# A nanobody against a VapC family toxin

How does a binder cover a greasy surface while satisfying the charges around it? That is the problem posed by this type II toxin-antitoxin system VapC family toxin from Verrucomicrobiales, whose largely helical site mixes aliphatic and aromatic side chains with arginine and aspartate. All structures and binding changes here are a computational model's predictions, not observations.

Target sequence: MKLLLDTCAALWWWDGSSRLSAAAEAALEEQSNEVALHQVTFLEIAIKHSRGKLGIPKAPQALVAEALEEYELAYHRLGDRDIVRLATLPLHHRDPFDRLLIAHALEHSLTVVTSDSKFAEYGVSVLW

Starting nanobody: EVQLVESGGGLVQAGGSLRLSCVASGITFGPFMQAWYRQPPGNERDWVATIADGRTFYADSVKGRFTVSRDNAKNTLYLQMNSLEPEDTATYYCWDFLDDIWGQGTLVTVSS

Structure prediction before any mutation:
């Protein structure tokens, strides 16, 4: 499977949190799966940390760089198709960071690892 | 207080032009992403244009006629609308990605 982390799932996985479901952990650790982190997750972590709205053990750049290497994550960048897809998504008053992840997952046929059942309302495949 | 305020709407004849403005207060427009949406009477809110990291994107229905831009010194997002058609009649809304805020809207009416 090709998996895309949402921000919370990424942070819980990197922290070893019990908040990560057994199914999500098994899928993320399955060697035949490709696990991706989107550039927008780094942006979300950095912005929320700078505004005092996210407690993390180290600077956002160091946290993300170490996670990319340690977990051998595929790093996905914001593309033009992601922006256009985001713009046409239904406005269900969801977090715009979440909507961008959804847009990317739809464009690239990725399964999102997320505990938020509202992702599936956009028609994206979810795993939890 | 964080607020987006649109202005510049009004009545215009088909083929005419308008420039909409969206002024941000309480925040500074960042470089990441802002957009214009519109809601035609009795319909859902539709995407019009996006400015993101110095690049611009347009819905097919407005491409070539509308131009989105941002003036950082005035903390203002613009929508230049040319060759207006009756189908462009809508309330136009400004949106900022990072703070997920919308303006109250400005009405554009295009008469035939």
């Amino acid at each position: 499977m090709k998996l895309l982390l949402d921000t919370c799932a990424a942070l819980w996985w990197w922290d070893g949190s019990s908040r990560l479901s057994a199914a999500a952990e098994a899928a993320l650790e399955e060697q035949s799966n490709e696990v991706a982190l989107h550039q927008v997750t780094f942006l979300e972590i950095a912005i929320k940390h700078s505004r005092g709205k996210l407690g993390i053990p180290k600077a956002p750049q160091a946290l993300v760089a170490e996670a990319l290497e340690e977990y051998e994550l595929a790093y996905h960048r914001l593309g033009d198709r992601d922006i256009v897809r985001l713009a046409t998504l239904p406005l269900h008053h969801r977090d715009p960071f979440d909507r961008l992840l959804i847009a990317h997952a739809l464009e690239h046929s990725l399964t999102v690892v997320t505990s938020d059942s509202k992702f599936a309302e956009y028609g994206v495949s979810v795993l939890w | 207080e964080v607020q987006l305020v649109e202005s510049g709407g009004g009545l215009v004849q088909a083929g005419g032009s308008l420039r909409l403005s969206c002024v941000a207060s309480g925040i500074t427009f960042g470089p990441f992403m802002q957009a214009w949406y519109r809601q035609p009477p009795g319909n859902e809110r539709d995407w019009v244009a996006t400015i993101a990291d110095g690049r611009t994107f347009y819905a097919d229905s407005v491409k070539g006629r509308f131009t989105v831009s941002r003036d950082n010194a005035k903390n203002t997002l613009y929508l230049q609308m040319n060759s207006l058609e009756p189908e462009d009649t809508a309330t136009y809304y400004c949106w900022d990605f990072l703070d997920d805020i919308w303006g109250q809207g400005t009405l554009v009416t295009v008469s035939s």

Numbering runs sequentially along each chain, not by an antibody scheme. Every change is made in the nanobody, and each mutant is compared with the incumbent, the best design so far.

## Contacts across the CDR loops

Ala52 in CDR2 grazes target Ile83, and Asp99 in CDR3 forms a salt bridge with target Arg51. Is the p.Ala52Ile, p.Asp99Glu mutant a tighter or looser binder? Much looser, by prediction, with no reliable pose. Isoleucine may be too bulky, or glutamate's extra reach may misplace the charge.

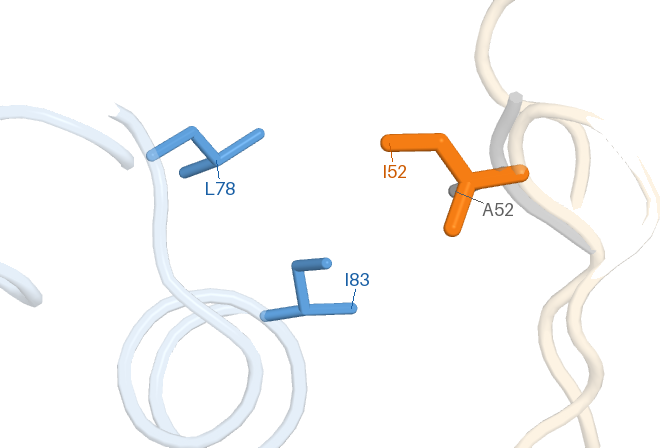
The p.Ala52Ile change near target Leu78 and Ile83, with the old side chain gray, the new one orange and target residues blue. Only one of the repeated predictions is pictured each time, with dashes for its possible hydrogen bonds; a bond that most other predictions lack is treated as absent in the text.

Phe32 in CDR1 rests on target Leu43 and Leu78, and Asp100 in CDR3 on target Pro96. What is the verdict on p.Phe32His with p.Asp100Asn? Strongly detrimental in the model, which cannot place the nanobody confidently. A polar imidazole probably suits leucines poorly, though the lost charge may also matter.

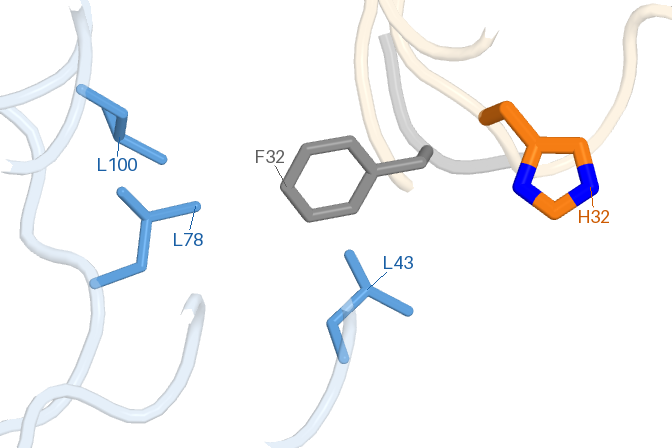
The p.Phe32His change, laid onto the earlier pose, with target Leu43, Leu78 and Leu100.

## The hydrophobic patch and its rim

Arg55 in CDR2 pairs with target Asp80, while the nanobody's Phe97 in CDR3 nestles against target Leu86, Pro96, Phe97 and Leu100. Is p.Arg55Leu with p.Phe97Leu better, worse or a tie? Far worse, as computed, and the docking is uncertain. Losing an ion pair or shrinking the hydrophobic anchor could each explain it.

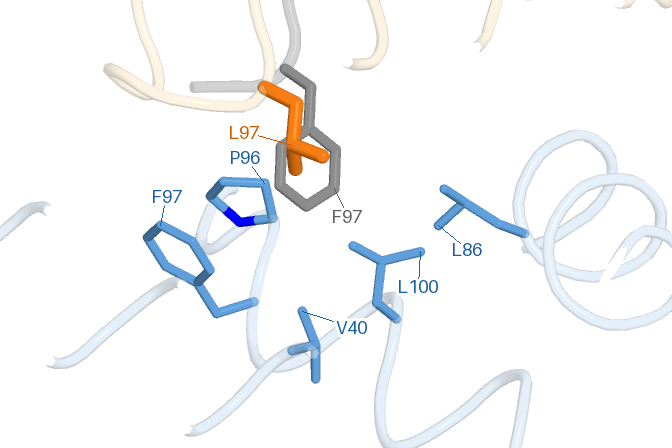
The p.Phe97Leu change among target Val40, Leu86, Pro96, Phe97 and Leu100.

What is p.Phe97Trp with p.Asp100Thr likely to do, given that both original residues touch target Pro96? It is predicted to diminish binding sharply, leaving no dependable pose. The indole may overfill the space that phenylalanine occupies, although threonine's share is unknown.

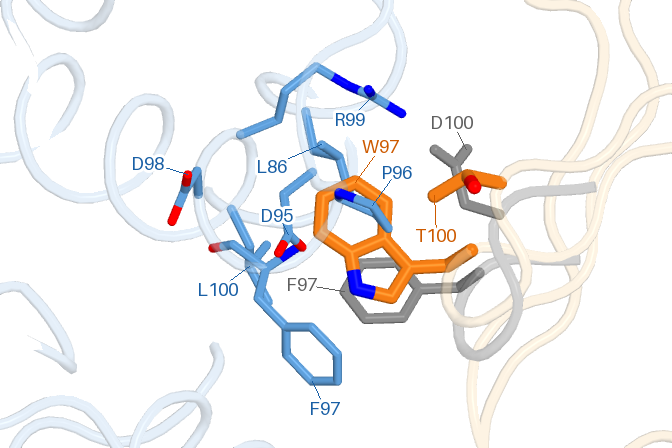
The p.Phe97Trp and p.Asp100Thr changes, overlaid on the earlier pose, near target Leu86, Pro96, Phe97 and Leu100.

Do p.Phe32Ile and p.Phe97Leu, replacing two rings that lie against target leucines, improve, impair or maintain binding? They are expected to impair it severely, and no convincing complex emerges. Both replacements are hydrophobic, which suggests that size and shape matter too.

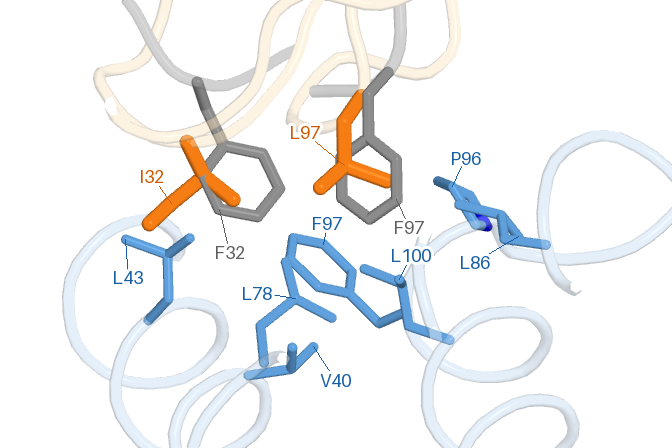
The p.Phe32Ile and p.Phe97Leu changes with target Leu43, Leu78, Leu86, Pro96 and Phe97.

Arg55 bridges to target Asp80, and Leu98 in CDR3 contacts target Leu43. Does p.Arg55Tyr with p.Leu98Ile bind more tightly or loosely? Far more loosely, the model predicts, without settling on an orientation. Tyrosine cannot supply the positive charge, and isoleucine's branching near the backbone may disturb the loop.

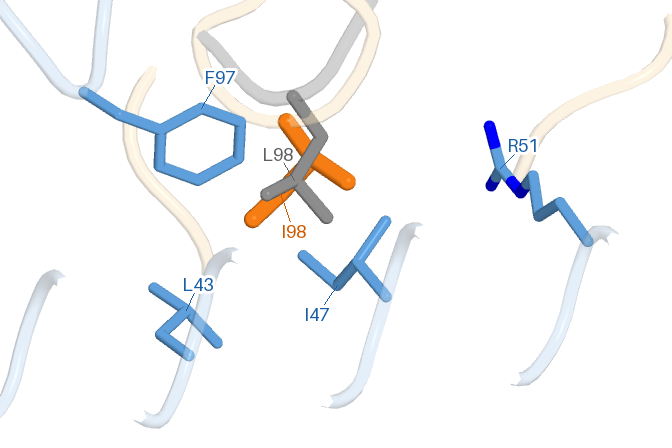
The p.Leu98Ile change beside target Leu43, Ile47, Arg51 and Phe97.

## The CDR2 face and the CDR3 edge

Phe57 in CDR2 covers target Asp80, Ile83 and Val84, while Asp99 engages target Arg51. How do p.Phe57Asn and p.Asp99Gln fare? The computed effect is very detrimental, with no trustworthy pose. The amides plausibly give up both a nonpolar cover and an ion pair.

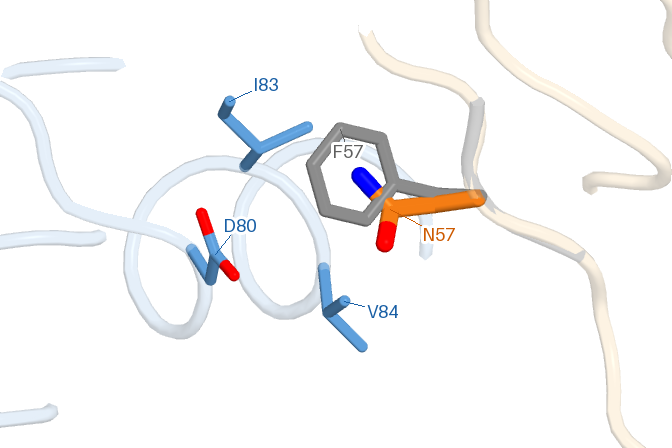
The p.Phe57Asn change, placed on the earlier pose, with target Asp80, Ile83 and Val84.

Leu98 leans on target Leu43, and Asp100 on target Pro96. Does p.Leu98Ile with p.Asp100Asn come out better, worse or level? Much worse in the prediction, and its placement is unresolved. The contacts do not explain so large a loss from such conservative changes.

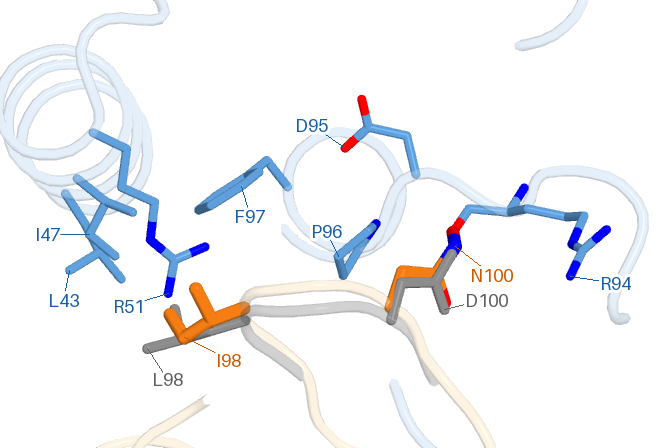
The p.Leu98Ile and p.Asp100Asn changes near target Leu43, Ile47, Arg94 and Pro96.

What might p.Phe57Tyr and p.Asp100Glu do, where the original residues meet the target's Ile83 helix and Pro96, respectively? They are expected to weaken binding greatly, and the pose is uncertain. Glutamate keeps the charge, so charge alone at 100 does not rescue this mutant; the added hydroxyl or the longer acid may fit badly.

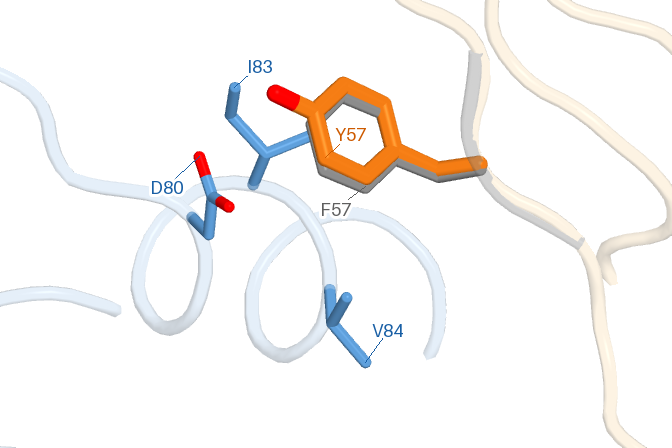
The p.Phe57Tyr change, superposed on the earlier pose, beside target Asp80, Ile83 and Val84.

With Phe57 over target Ile83 and Asp99 paired to target Arg51, would p.Phe57Tyr plus p.Asp99Leu improve, impair or maintain binding? The model predicts heavy impairment and offers no credible arrangement. Leucine cannot form the salt bridge, and tyrosine is again a suspect, though never tested alone.

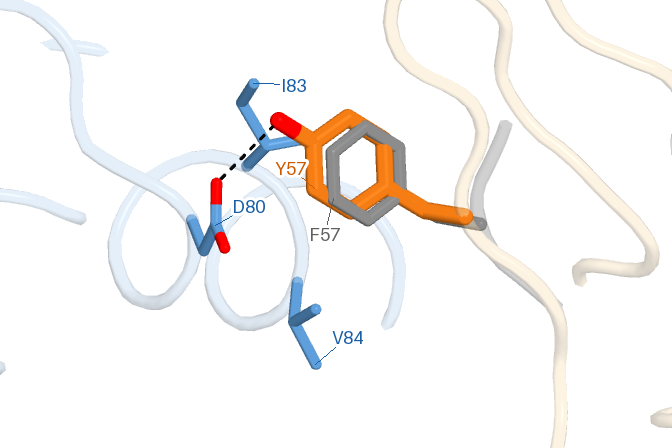
The p.Phe57Tyr change against target Asp80, Ile83 and Val84.

Ala52 only brushes target Ile83, and Phe57 spans target Asp80, Ile83 and Val84. Is p.Ala52Val with p.Phe57Leu tighter or looser? Tighter, by prediction, and both changes enter the incumbent. Val52 now sits against target Ile83, while Leu57 keeps target Asp80 and Ile83 but not Val84. Elsewhere, Leu98 gains target Ile47, and framework Tyr37 loses its hydrogen bond to the backbone of target Ala87. Valine may fill a small gap that isoleucine would crowd, but neither change is isolated.

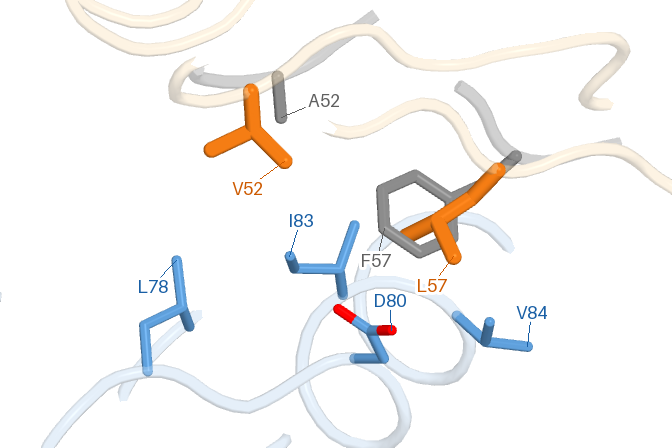
The p.Ala52Val and p.Phe57Leu changes with target Leu78, Asp80, Ile83 and Val84.

Thr50 in CDR2 touches target Ile83, as does Leu57, which also reaches target Asp80. What is the verdict on p.Thr50Val with p.Leu57Thr? Highly detrimental in the calculation, with no secure pose. Threonine may be too short and polar at 57, or the hydroxyl at 50 may be missed.

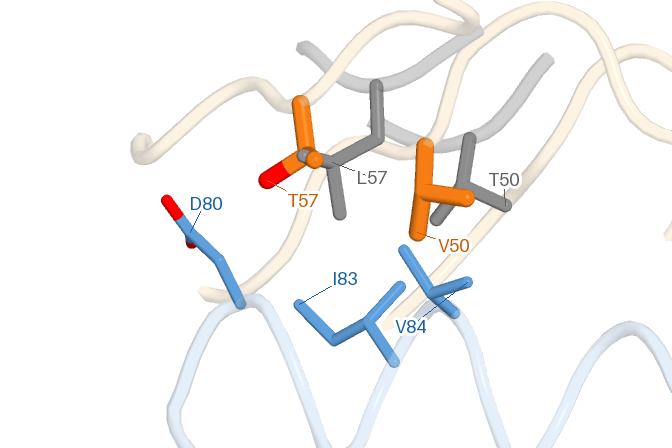
The p.Thr50Val and p.Leu57Thr changes near target Asp80, Ile83 and Val84.

## CDR3 around target Arg51 and Pro96

Asp99 pairs with target Arg51, and Asp100 abuts target Pro96. Is p.Asp99Trp with p.Asp100Lys better, worse or tied? Far worse, according to the model, which finds no clear binding mode. Adding bulk and positive charge probably suits this arginine-bearing edge poorly.

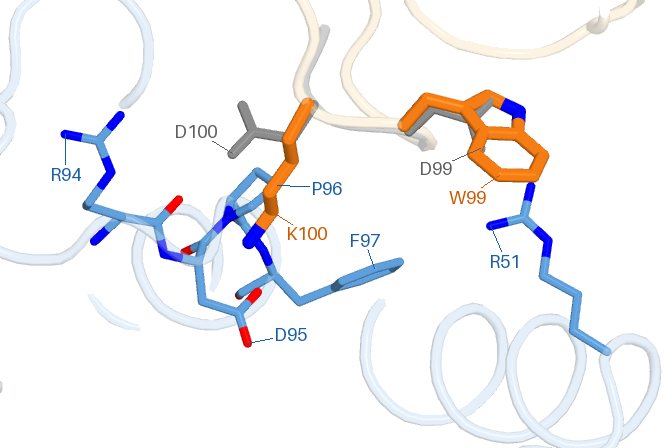
The p.Asp99Trp and p.Asp100Lys changes, laid over the earlier pose, near target Arg51, Arg94 and Pro96.

The nanobody's Phe97 fills the hydrophobic patch, with Asp100 alongside at target Pro96. What are p.Phe97Glu and p.Asp100Phe likely to do? Predicted binding drops steeply, and the complex is ill defined. Burying a carboxylate is probably costly, and a ring at 100 does not appear to compensate.

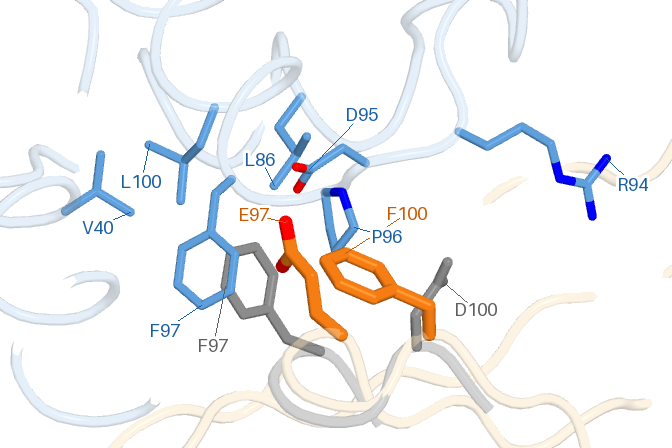
The p.Phe97Glu and p.Asp100Phe changes, set on the earlier pose, with target Leu86, Arg94, Pro96 and Phe97.

## CDR1 and the helical face

Phe29 in CDR1 makes no steady target contact, and Leu57 lies on target Asp80 and Ile83. Does p.Phe29Asp with p.Leu57Phe improve, impair or maintain binding? It improves predicted binding, and this mutant becomes the incumbent, retaining Val52. Asp29 meets target Ile47 and forms a salt bridge with target Arg51, while the restored Phe57 touches the same residues as leucine did. The new ion pair is a plausible reason, although the ring may contribute.

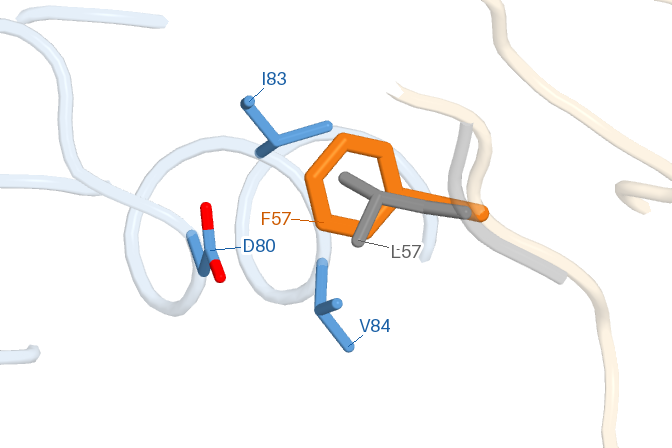
The p.Leu57Phe change beside target Asp80, Ile83 and Val84.

Phe57 contacts target Asp80 and Ile83, and Trp95 in CDR3 lies against target Pro96. Is p.Phe57Leu with p.Trp95Arg tighter or looser? Much looser, as modelled, with no firm pose. Leu57 served in an earlier incumbent, so suspicion falls on arginine, which replaces a broad ring with a charge near target Arg94 and Arg99.

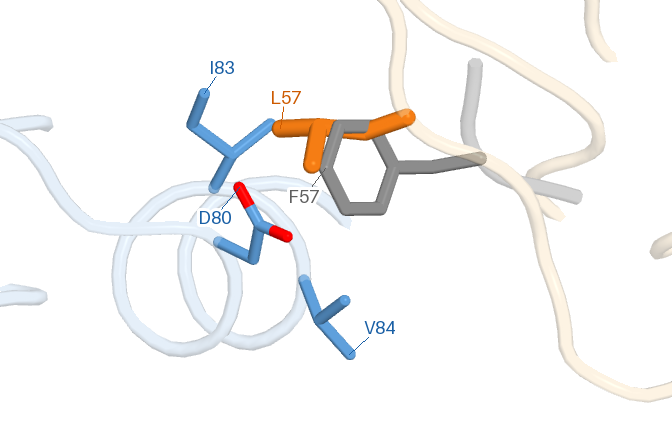
The p.Phe57Leu change with target Asp80, Ile83 and Val84.

Thr50 rests on target Ile83, and the nanobody's Phe97 now reaches target Val40 as well as Leu86, Pro96, Phe97 and Leu100. How do p.Thr50Ala and p.Phe97Leu fare? They are predicted to be very detrimental, and the pose is doubtful. Both shrink a side chain, probably leaving gaps in the packing.

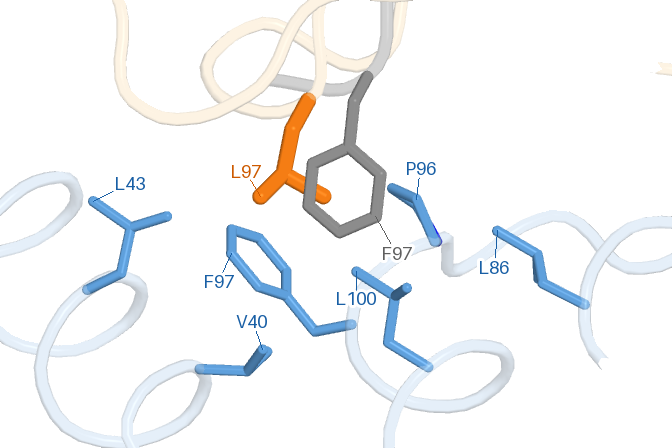
The p.Phe97Leu change amid target Val40, Leu43, Leu86, Pro96, Phe97 and Leu100.

## The whole interface

The best design carries p.Phe29Asp and p.Ala52Val, with position 57 back at phenylalanine. Its predicted binding is far better than the start's, and its modelled interface is confident.

Final nanobody: EVQLVESGGGLVQAGGSLRLSCVASGITDGPFMQAWYRQPPGNERDWVATIVDGRTFYADSVKGRFTVSRDNAKNTLYLQMNSLEPEDTATYYCWDFLDDIWGQGTLVTVSS

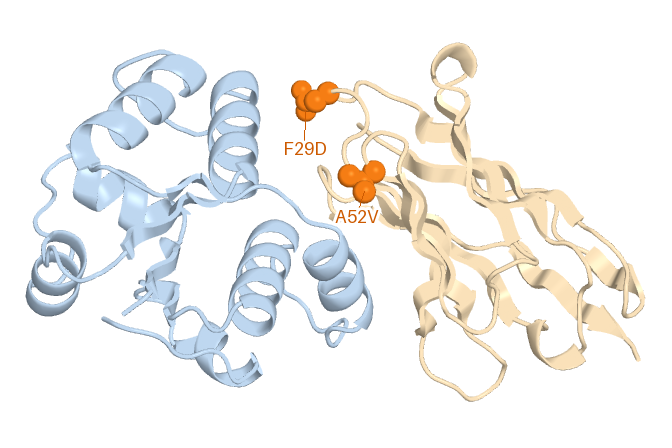
The final complex, with the target pale blue, the nanobody pale orange and side chains that differ from the start as orange spheres.

What does this target want? The predictions favor a closely fitted hydrophobic center: nanobody Phe97 in the patch around target Leu86 and Pro96, supported by Phe32, Trp95 and Leu98. Over target Ile83 they favor Thr50, a modest Val52, and phenylalanine or leucine at 57. At the rim they favor complementary charges, with Asp29 and Asp99 facing target Arg51 and Arg55 facing target Asp80, along with Asp100 beside target Pro96. Framework Tyr37, Arg45, Trp47 and Trp102, untested here, cover target Ala87 and Leu91.

The predictions discourage resizing or charging position 97, putting polar groups at 57, disturbing the salt bridges and replacing Asp100, even conservatively. Because every mutant carries two changes, each of these preferences remains an inference.